# Shaping a nanobody to a charged helical surface

A surface that mixes small hydrophobic patches with charged side chains poses a chemical problem. A binder has to cover the greasy parts while giving the polar groups partners to replace the water they lose. Our target, a probable chorismate pyruvate-lyase from Gammaproteobacteria, has such a surface, built from helices and neighbouring loops. The structures here are computed, and every effect on binding comes from a model's assessment of the predicted interface, with nothing measured.

The target sequence is: MSFHFCTRIRNQSWVNLNPVPRNVNSVELRHWLLDEGSLTKRLKSLGRFSVEIINTGYGRPFLSEARVLGISTRQQVYIREVRLCVNGEALVKARSIIPRSTLTGPERQLLKLNSKPLGEYLFNHRCMHLGPIEVKQGQVDSSSLWGRRRVFSINRKPVLVSEFFLPAIQNHCE

The starting nanobody is: QVQLQESGGGLVQAGGSLRLSCAASGSLPSSYYAGWYRQAPGKQREFVAISSKRHSVYAGSVKGRFTISRDNAKNTVYLQMNSLEPEDTAVYYCNVKQNKQEYWGQGTQVTVSA

Predicted structure:
């Protein structure tokens, strides 16, 4: 079962998080979007954390993903889509885009994550941030989801991580 | 049912510091968001800082200079403002949100002179 992102531009593009878009109307959601700490660590603080794999495999990036990674949309990337869950409730949908050139040397371990969180892997490997956090509101049917993304560098090789906050996130205050 | 009262605003020279306080009347739960917002003349209200129990986030323009904190024994939320710049001149509002209830203070003026 795949998560269908309606994250293509309709009425909003990816924009810099600073300043926070005015139509982020929830204090809770603003707090989640702006938290530059480990998302995995924060989710673990709320209860029993788990990762539900939606889709993994090679494919082609969306146009906006290829652009921010500086690659062609025809270039194969490894795609990882998961739900990040607390006490069995999905709070975040995450989509990671890993160019094949990143999956060399030690970084081949990214193919073996299974149900281990990517964010924890990136933290343990002292990854650098490449560029600002960007945010976007995507629409799925009559619901809107706010997401954020950032390019990370591990051993000078990029990984794009996008995280969309599901409605239930707004019920959680640590 | 929660009432918020800000204090600590005033006039300060650029480079100076101020500490804003927001005293809450009534009982605050163990879990809530507290925040500070500001509105300069002719501009829309903008986010400054939000804290949960364990984490705080800041607007980029104030990060590293401002610190939000809490004293639960006093039911008070603070904003420590250091290295103030004229662009920080605004009315500052305290905000508390628990569940779906959101409370605002009346605001306190901060003026930073060159």
């Amino acid at each position: 079962m795949s998560f269908h992102f309606c994250t293509r531009i309709r009425n909003q593009s990816w924009v810099n998080l600073n300043p926070v878009p005015r139509n982020v109307n929830s204090v809770e959601l603003r707090h989640w979007l702006l938290d530059e700490g480990s998302l995995t660590k924060r989710l673990k603080s709320l209860g029993r954390f788990s990762v539900e794999i939606i889709n993994t495999g090679y494919g082609r990036p969306f146009l906006s993903e290829a652009r921010v990674l500086g690659i062609s949309t025809r270039q194969q990337v490894y795609i990882r889509e998961v739900r990040l869950c607390v006490n069995g409730e999905a709070l975040v949908k995450a989509r990671s885009i890993i160019p094949r050139s990143t999956l060399t040397g030690p970084e081949r371990q990214l193919l073996k994550l299974n149900s281990k969180p990517l964010g924890e892997y990136l933290f343990n490997h002292r990854c650098m941030h490449l560029g600002p956090i960007e945010v976007k509101q995507g629409q799925v049917d009559s619901s809107s989801l706010w997401g954020r993304r950032r390019v990370f560098s591990i051993n000078r090789k990029p990984v794009l991580v996008s995280e969309f906050f599901l409605p239930a996130i707004q019920n959680h205050c640590e | 049912q929660v009432q918020l009262q800000e204090s600590g605003g005033g006039l300060v020279q650029a480079g100076g510091s101020l500490r804003l306080s927001c005293a809450a009347s009534g009982s605050l739960p163990s879990s809530y968001y507290a925040g500070w917002y500001r509105q300069a003349p002719g501009k829309q209200r903008e986010f400054v800082a939000i804290s949960s129990k364990r984490h705080s986030v800041y607007a980029g323009s104030v990060k590293g200079r401002f610190t939000i904190s809490r004293d639960n024994a006093k039911n008070t939320v603070y904003l420590q403002m250091n290295s103030l710049e004229p662009e920080d001149t605004a009315v500052y509002y305290c905000n508390v949100k628990q569940n779906k209830q959101e409370y605002w203070g009346q605001g306190t003026q901060v003026t930073v002179s060159a």

Residues are numbered sequentially along each chain, without an antibody numbering scheme. Each design is made from, and compared with, the best so far, which we call the working design.

## CDR2 and CDR1 beside the target's tail

What happens when S52N and R54K enter CDR2 together? The nanobody's S52 rests against target E174, while its R54 only grazes target S45 and E174. The pair is predicted to boost binding, and this becomes the working design. N52 lies against target H31 and E174 and hydrogen bonds to the backbone of C173 and E174. K54 just brushes target S45, and framework F47 picks up target V20. An amide reaches further than a serine hydroxyl and may suit this exposed backbone, though neither change is tested alone.

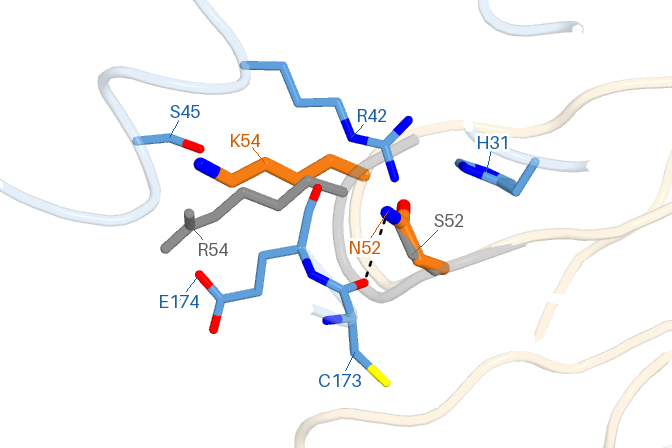
S52N and R54K near target H31, R42, S45, C173 and E174, with old side chains in gray, new ones in orange and target residues in blue. Dashes in these pictures mark polar contacts in a single prediction; some don't hold up in repeat predictions, and the text doesn't count them.

Does Y32F matter in CDR1? The original tyrosine makes only glancing contact with target C173. Predicted affinity is about the same, so Y32 stays. The phenylalanine has no lasting contact with the target, which suggests the hydroxyl contributes little.

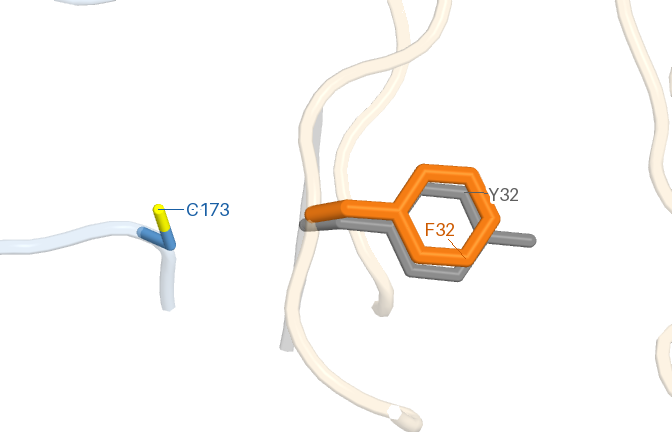
Y32F beside target C173.

What about a pair of aspartates, Y33D and N52D? The nanobody's Y33 sits against target V27, E28, H31 and C173, hydrogen bonding to R42 and the backbone of H172. Its N52 holds the backbone of the target's tail. Predicted affinity is far lower, and the model cannot place the nanobody with confidence. Losing a ring and adding negative charge near target E28 and E174 could both be responsible.

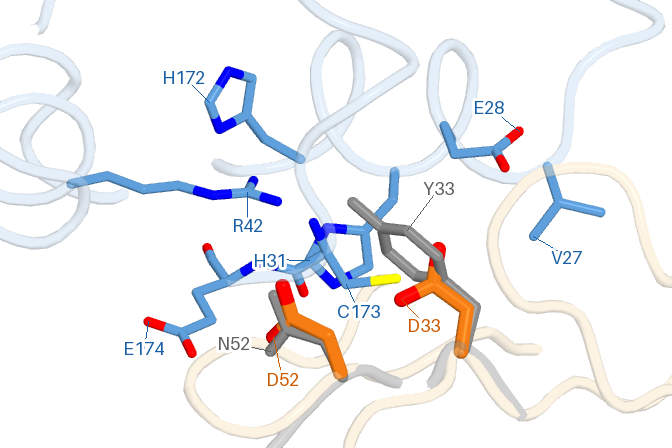
Y33D and N52D, overlaid on the earlier pose, with target V27, E28, H31, R42 and H172 to E174.

## Around target H31

How do S56G and V57A affect CDR2? The nanobody's S56 skims target H31, while V57 nestles against H31, L34 and D35. Together they are predicted to diminish binding sharply, leaving no reliable bound structure. Alanine offers less hydrophobic surface and glycine may loosen the loop, but the two effects cannot be separated.

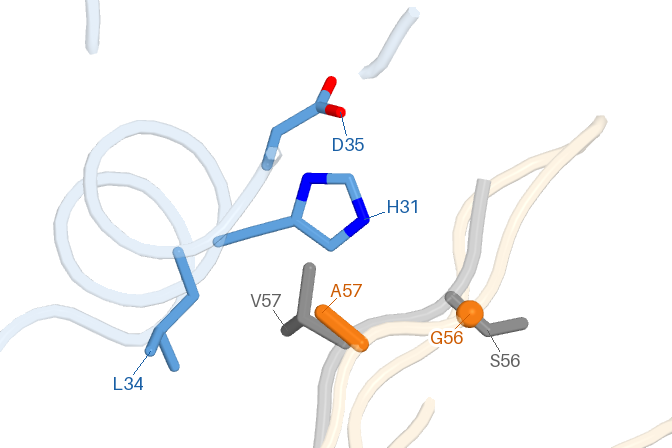
S56G and V57A, overlaid on the earlier pose, with target H31, L34 and D35.

What does pairing H55Y with V57S do? The nanobody's H55 hydrogen bonds through its backbone to target H31, and V57 covers the patch just described. Predicted affinity falls a long way, and the binding position becomes uncertain. A small polar serine plausibly suits that patch poorly, though the larger ring at 55 may also contribute.

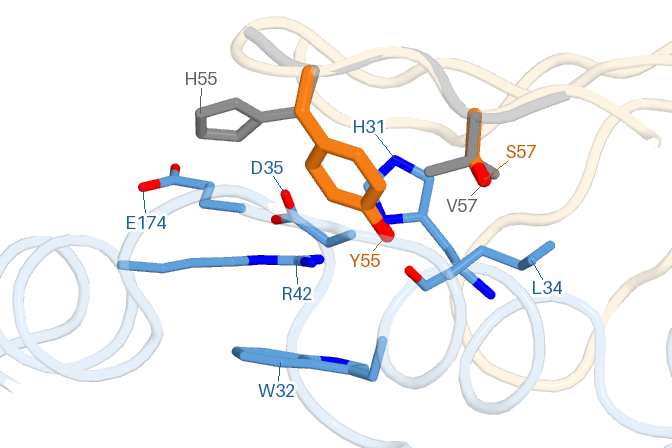
H55Y and V57S, overlaid on the earlier pose, with target H31, W32, L34, D35, R42 and E174.

How does Y33D fare alongside I50N? The nanobody's I50 leans on target V27, R30 and H31, sharing V27 and H31 with Y33. This design is predicted to bind much more weakly, and no dependable complex emerges. Both changes put smaller, more polar groups over the same stretch of helix, probably removing much of its cover.

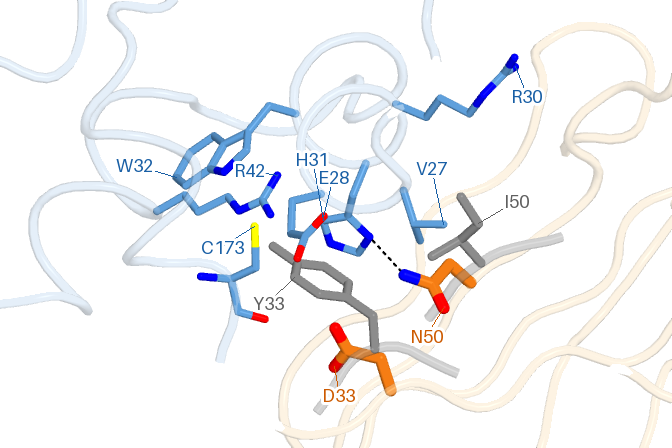
Y33D and I50N with target V27, E28, R30, H31, W32, R42 and C173.

What follows from S31R with Y33S? In the working design, S31 hydrogen bonds to target E174, and Y33 spans the helix and tail. The combination is predicted to diminish binding greatly, with no convincing placement. Arginine could in principle pair with the glutamate, but any such benefit evidently fails to rescue a design lacking the tyrosine.

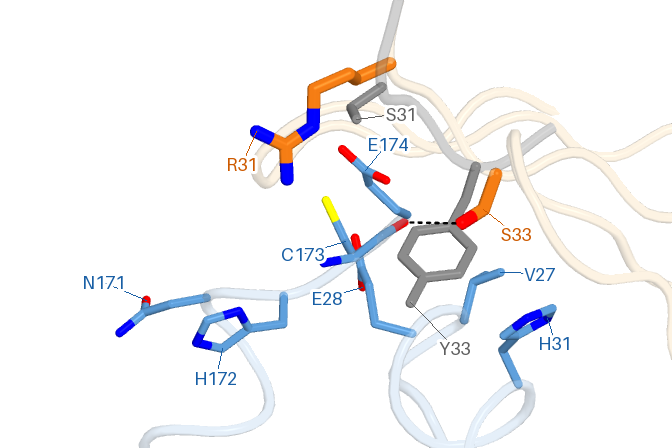
S31R and Y33S with target V27, E28, H31 and N171 to E174.

What if Y33H is the only change? It replaces the ring touching target V27, E28, H31 and C173 with a different aromatic. Predicted affinity is far lower, and the model finds no trustworthy arrangement. This isolates position 33. Histidine is smaller and more polar, so it probably cannot reproduce tyrosine's combination of broad packing and a far-reaching hydroxyl.

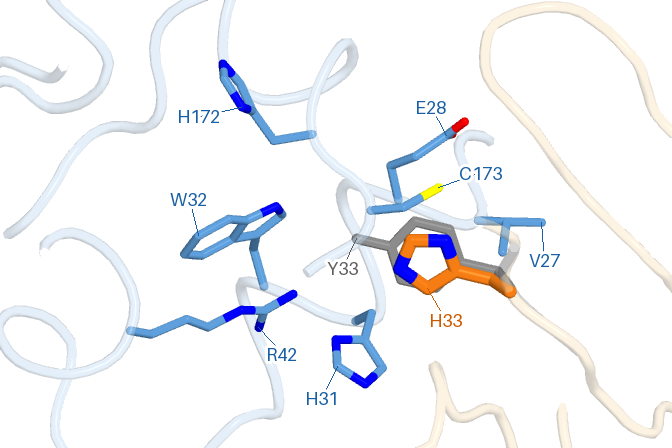
Y33H, overlaid on the earlier pose, with target V27, E28, H31, W32, R42, H172 and C173.

What does S51R do in CDR2? The serine has only marginal contact with target H31. Predicted binding is essentially unchanged, and S51 is retained. The arginine is just as marginal against that histidine, so its extra length and charge seem to find no use.

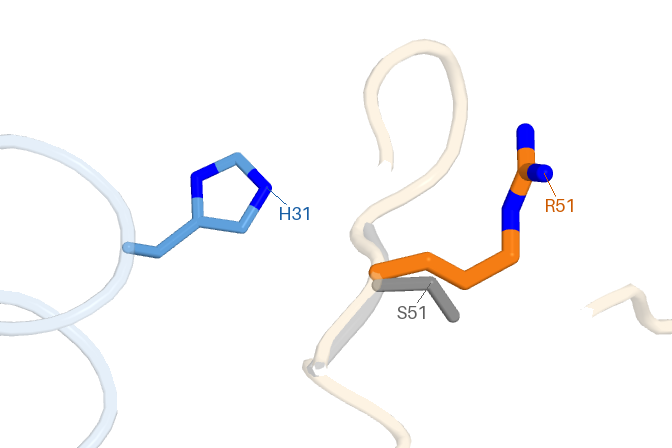
S51R beside target H31.

How does the interface respond to V57T? Threonine has nearly the shape of the valine that meets target H31, L34 and D35, with a hydroxyl in place of one methyl. The change is predicted to diminish binding drastically, and the complex is no longer well defined. Since size hardly differs, the likely cost is putting a polar group where a nonpolar one fits.

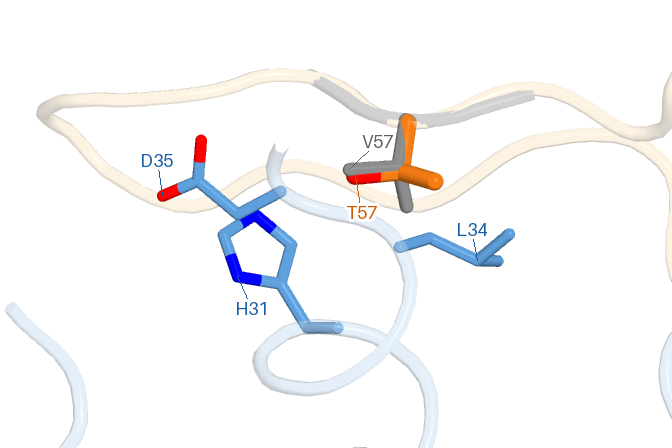
V57T, overlaid on the earlier pose, with target H31, L34 and D35.

## CDR3 and its neighbours along the helix

What comes of combining Y33V with N99R? The nanobody's Y33 bridges the target's helix and tail, whereas N99 in CDR3 has no persistent contact. Predicted affinity drops steeply, with no credible bound position. Valine is hydrophobic but lacks tyrosine's reach and hydroxyl. That is the likelier cause, although the arginine is not tested separately.

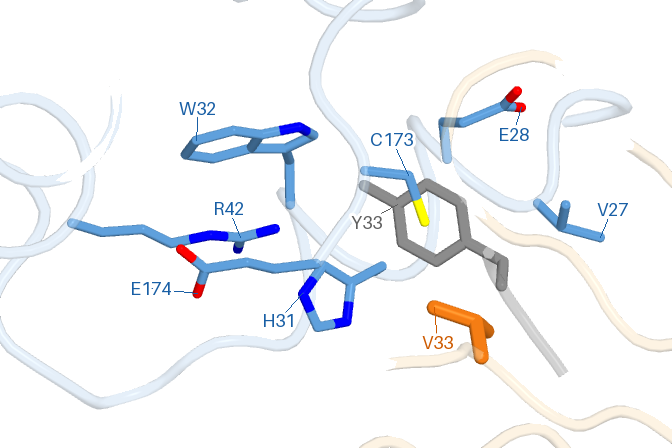
Y33V with target V27, E28, H31, W32, R42, C173 and E174.

What is the effect of E102H? This CDR3 glutamate lightly brushes target V27. Predicted affinity is lower, so E102 remains. H102 does settle against target V27, and the nanobody's Y33 gains a hydrogen bond to the backbone of target C173. However, N52 loses its bond to that backbone and F47 leaves target V20. A closer local contact may come at the price of the fit elsewhere.

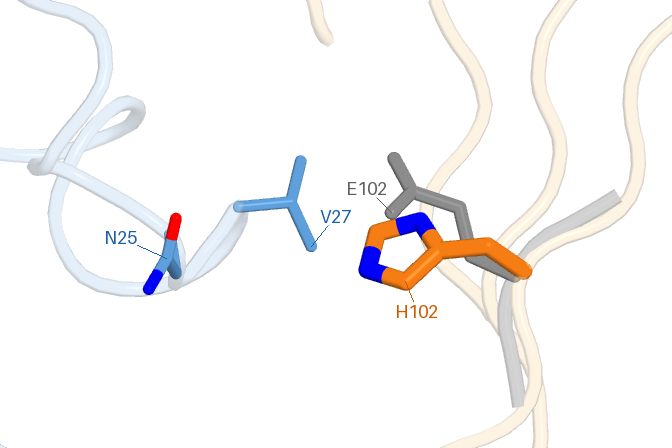
E102H near target N25 and V27, with the earlier nanobody overlaid on the new pose.

How do Y33K and V57I behave together? They alter the tyrosine lying across target V27, E28, H31 and C173, and the valine against target H31, L34 and D35. Binding is predicted to be much weaker, and the model cannot settle on a complex. A flexible lysine is probably a poor substitute for the flat ring. With Y33 gone, we cannot tell whether isoleucine alone would be tolerated.

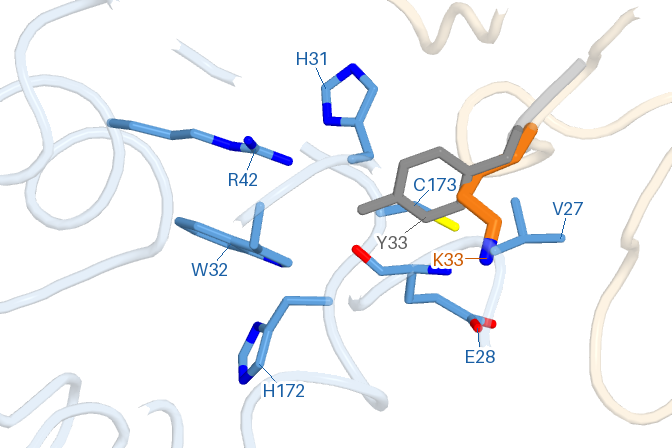
Y33K, overlaid on the earlier pose, with target V27, E28, H31, W32, R42, H172 and C173.

What happens with K53R and K97Y? The nanobody's K53 has no stable target contact, while K97 lies against target V27 and E28 and forms a salt bridge with E28. The pair is predicted to boost binding, and both changes join the working design. Y97 keeps both packing partners and hydrogen bonds to target E28, while R53 merely grazes target E174.

The surroundings shift too. Nanobody Q44 moves from target R22 to P19, F47 gives up target R30 and gains a backbone hydrogen bond to N18, and H55 rests on target H31. Y33 loses its bond to the backbone of target H172. The new ring may cover the helix better while still satisfying the glutamate, but the gain belongs to the pair.

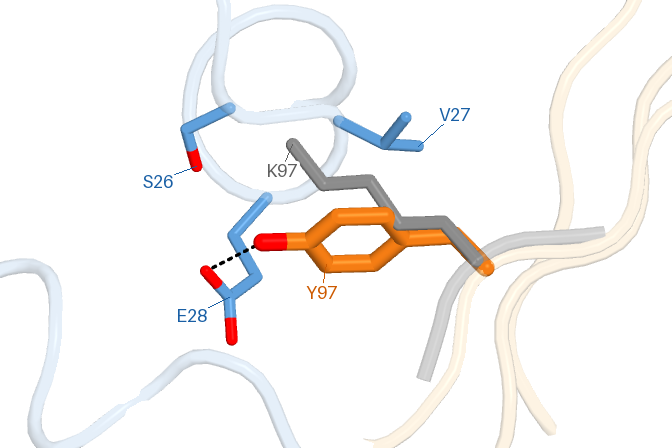
K97Y near target S26, V27 and E28, with the earlier nanobody overlaid on the new pose.

## From the rim to the centre

Does A59V make a difference? The alanine sits at the edge of the interface, just within reach of target N18. Predicted affinity holds about level, and A59 is kept. Valine touches that asparagine no more firmly, so the added bulk seems to go unused.

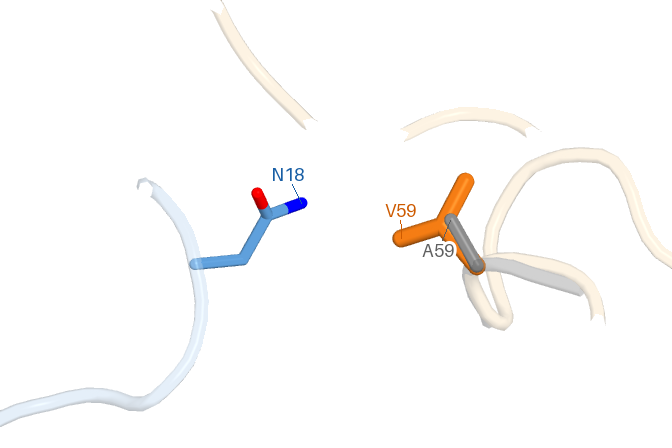
A59V beside target N18.

What about I50F? The isoleucine now lies against target R30 and H31. Predicted affinity is higher, and F50 enters the working design. Its ring packs against target H31. Elsewhere, nanobody K54 gains a hydrogen bond to target S45, and H55 comes to rest on target D35 while losing its backbone bond to H31. Y33 draws away from target V27 and E28. An aromatic face may complement the histidine and reseat CDR2, though these mixed gains and losses do not fully explain the result.

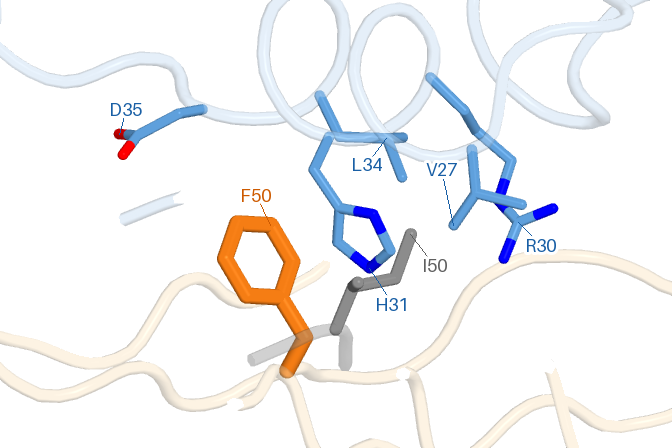
I50F with target V27, R30, H31, L34 and D35.

How does Y33I combine with Y97K, which restores the original lysine? The nanobody's Y33 now contacts target H31, C173 and E174 and hydrogen bonds to the backbone of E174. Its Y97 covers target V27, E28 and C173 and hydrogen bonds to E28. The changes are predicted to diminish binding severely, leaving the placement unresolved. Earlier working designs carried K97, so losing Y33 is the stronger suspect, although both rings may matter.

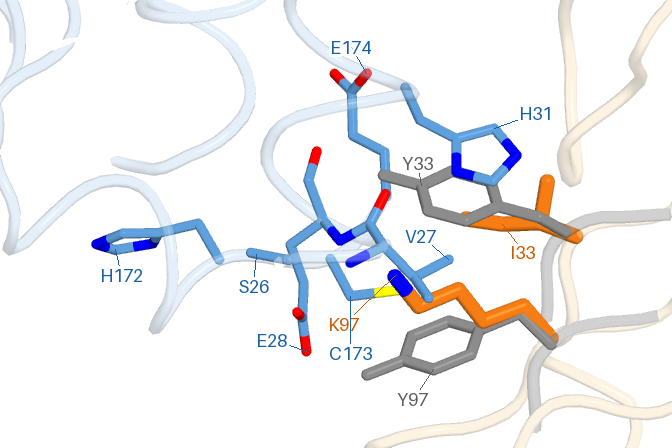
Y33I and Y97K, overlaid on the earlier pose, with target S26 to E28, H31 and H172 to E174.

## What this target wants

The best design carries I50F, S52N, K53R, R54K and K97Y. Its predicted affinity is far higher than that of the starting nanobody, and its interface is modelled with confidence.

Its sequence is: QVQLQESGGGLVQAGGSLRLSCAASGSLPSSYYAGWYRQAPGKQREFVAFSNRKHSVYAGSVKGRFTISRDNAKNTVYLQMNSLEPEDTAVYYCNVYQNKQEYWGQGTQVTVSA

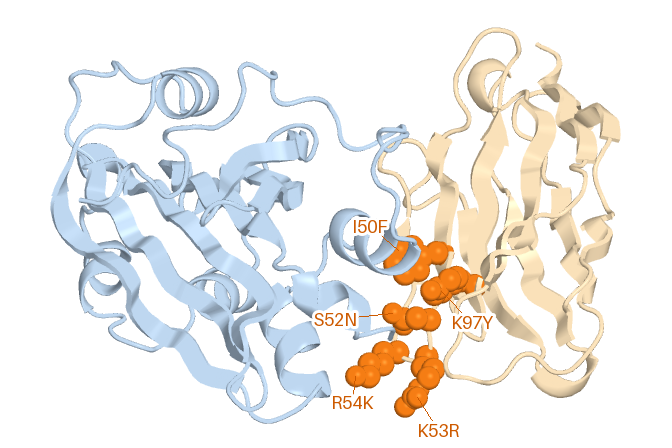
The final complex, with the target in pale blue, the nanobody in pale orange and side chains that differ from the start as orange spheres.

The predictions favor aromatic cover over the target's helix and tail: tyrosine at nanobody position 33 against H31, C173 and E174, phenylalanine at 50 against H31, and tyrosine at 97 against V27 and E28. They also favor a nonpolar valine at 57, beside target D35.

Polar partners surround this core in the final model. Nanobody N52 and K54 meet target E174, with K54 forming a salt bridge, and H55 hydrogen bonds to target D35. Target R30 takes hydrogen bonds from nanobody Y37 and N95 and a salt bridge from E102. The preferences at 52, 53, 54 and 97 rest on paired changes, so they are less certain individually.

The changes tried at nanobody positions 32, 51 and 59 make little predicted difference. The predictions argue against histidine at 102 and, most strongly, against replacing Y33 or making position 57 polar, even with a side chain of nearly the same shape.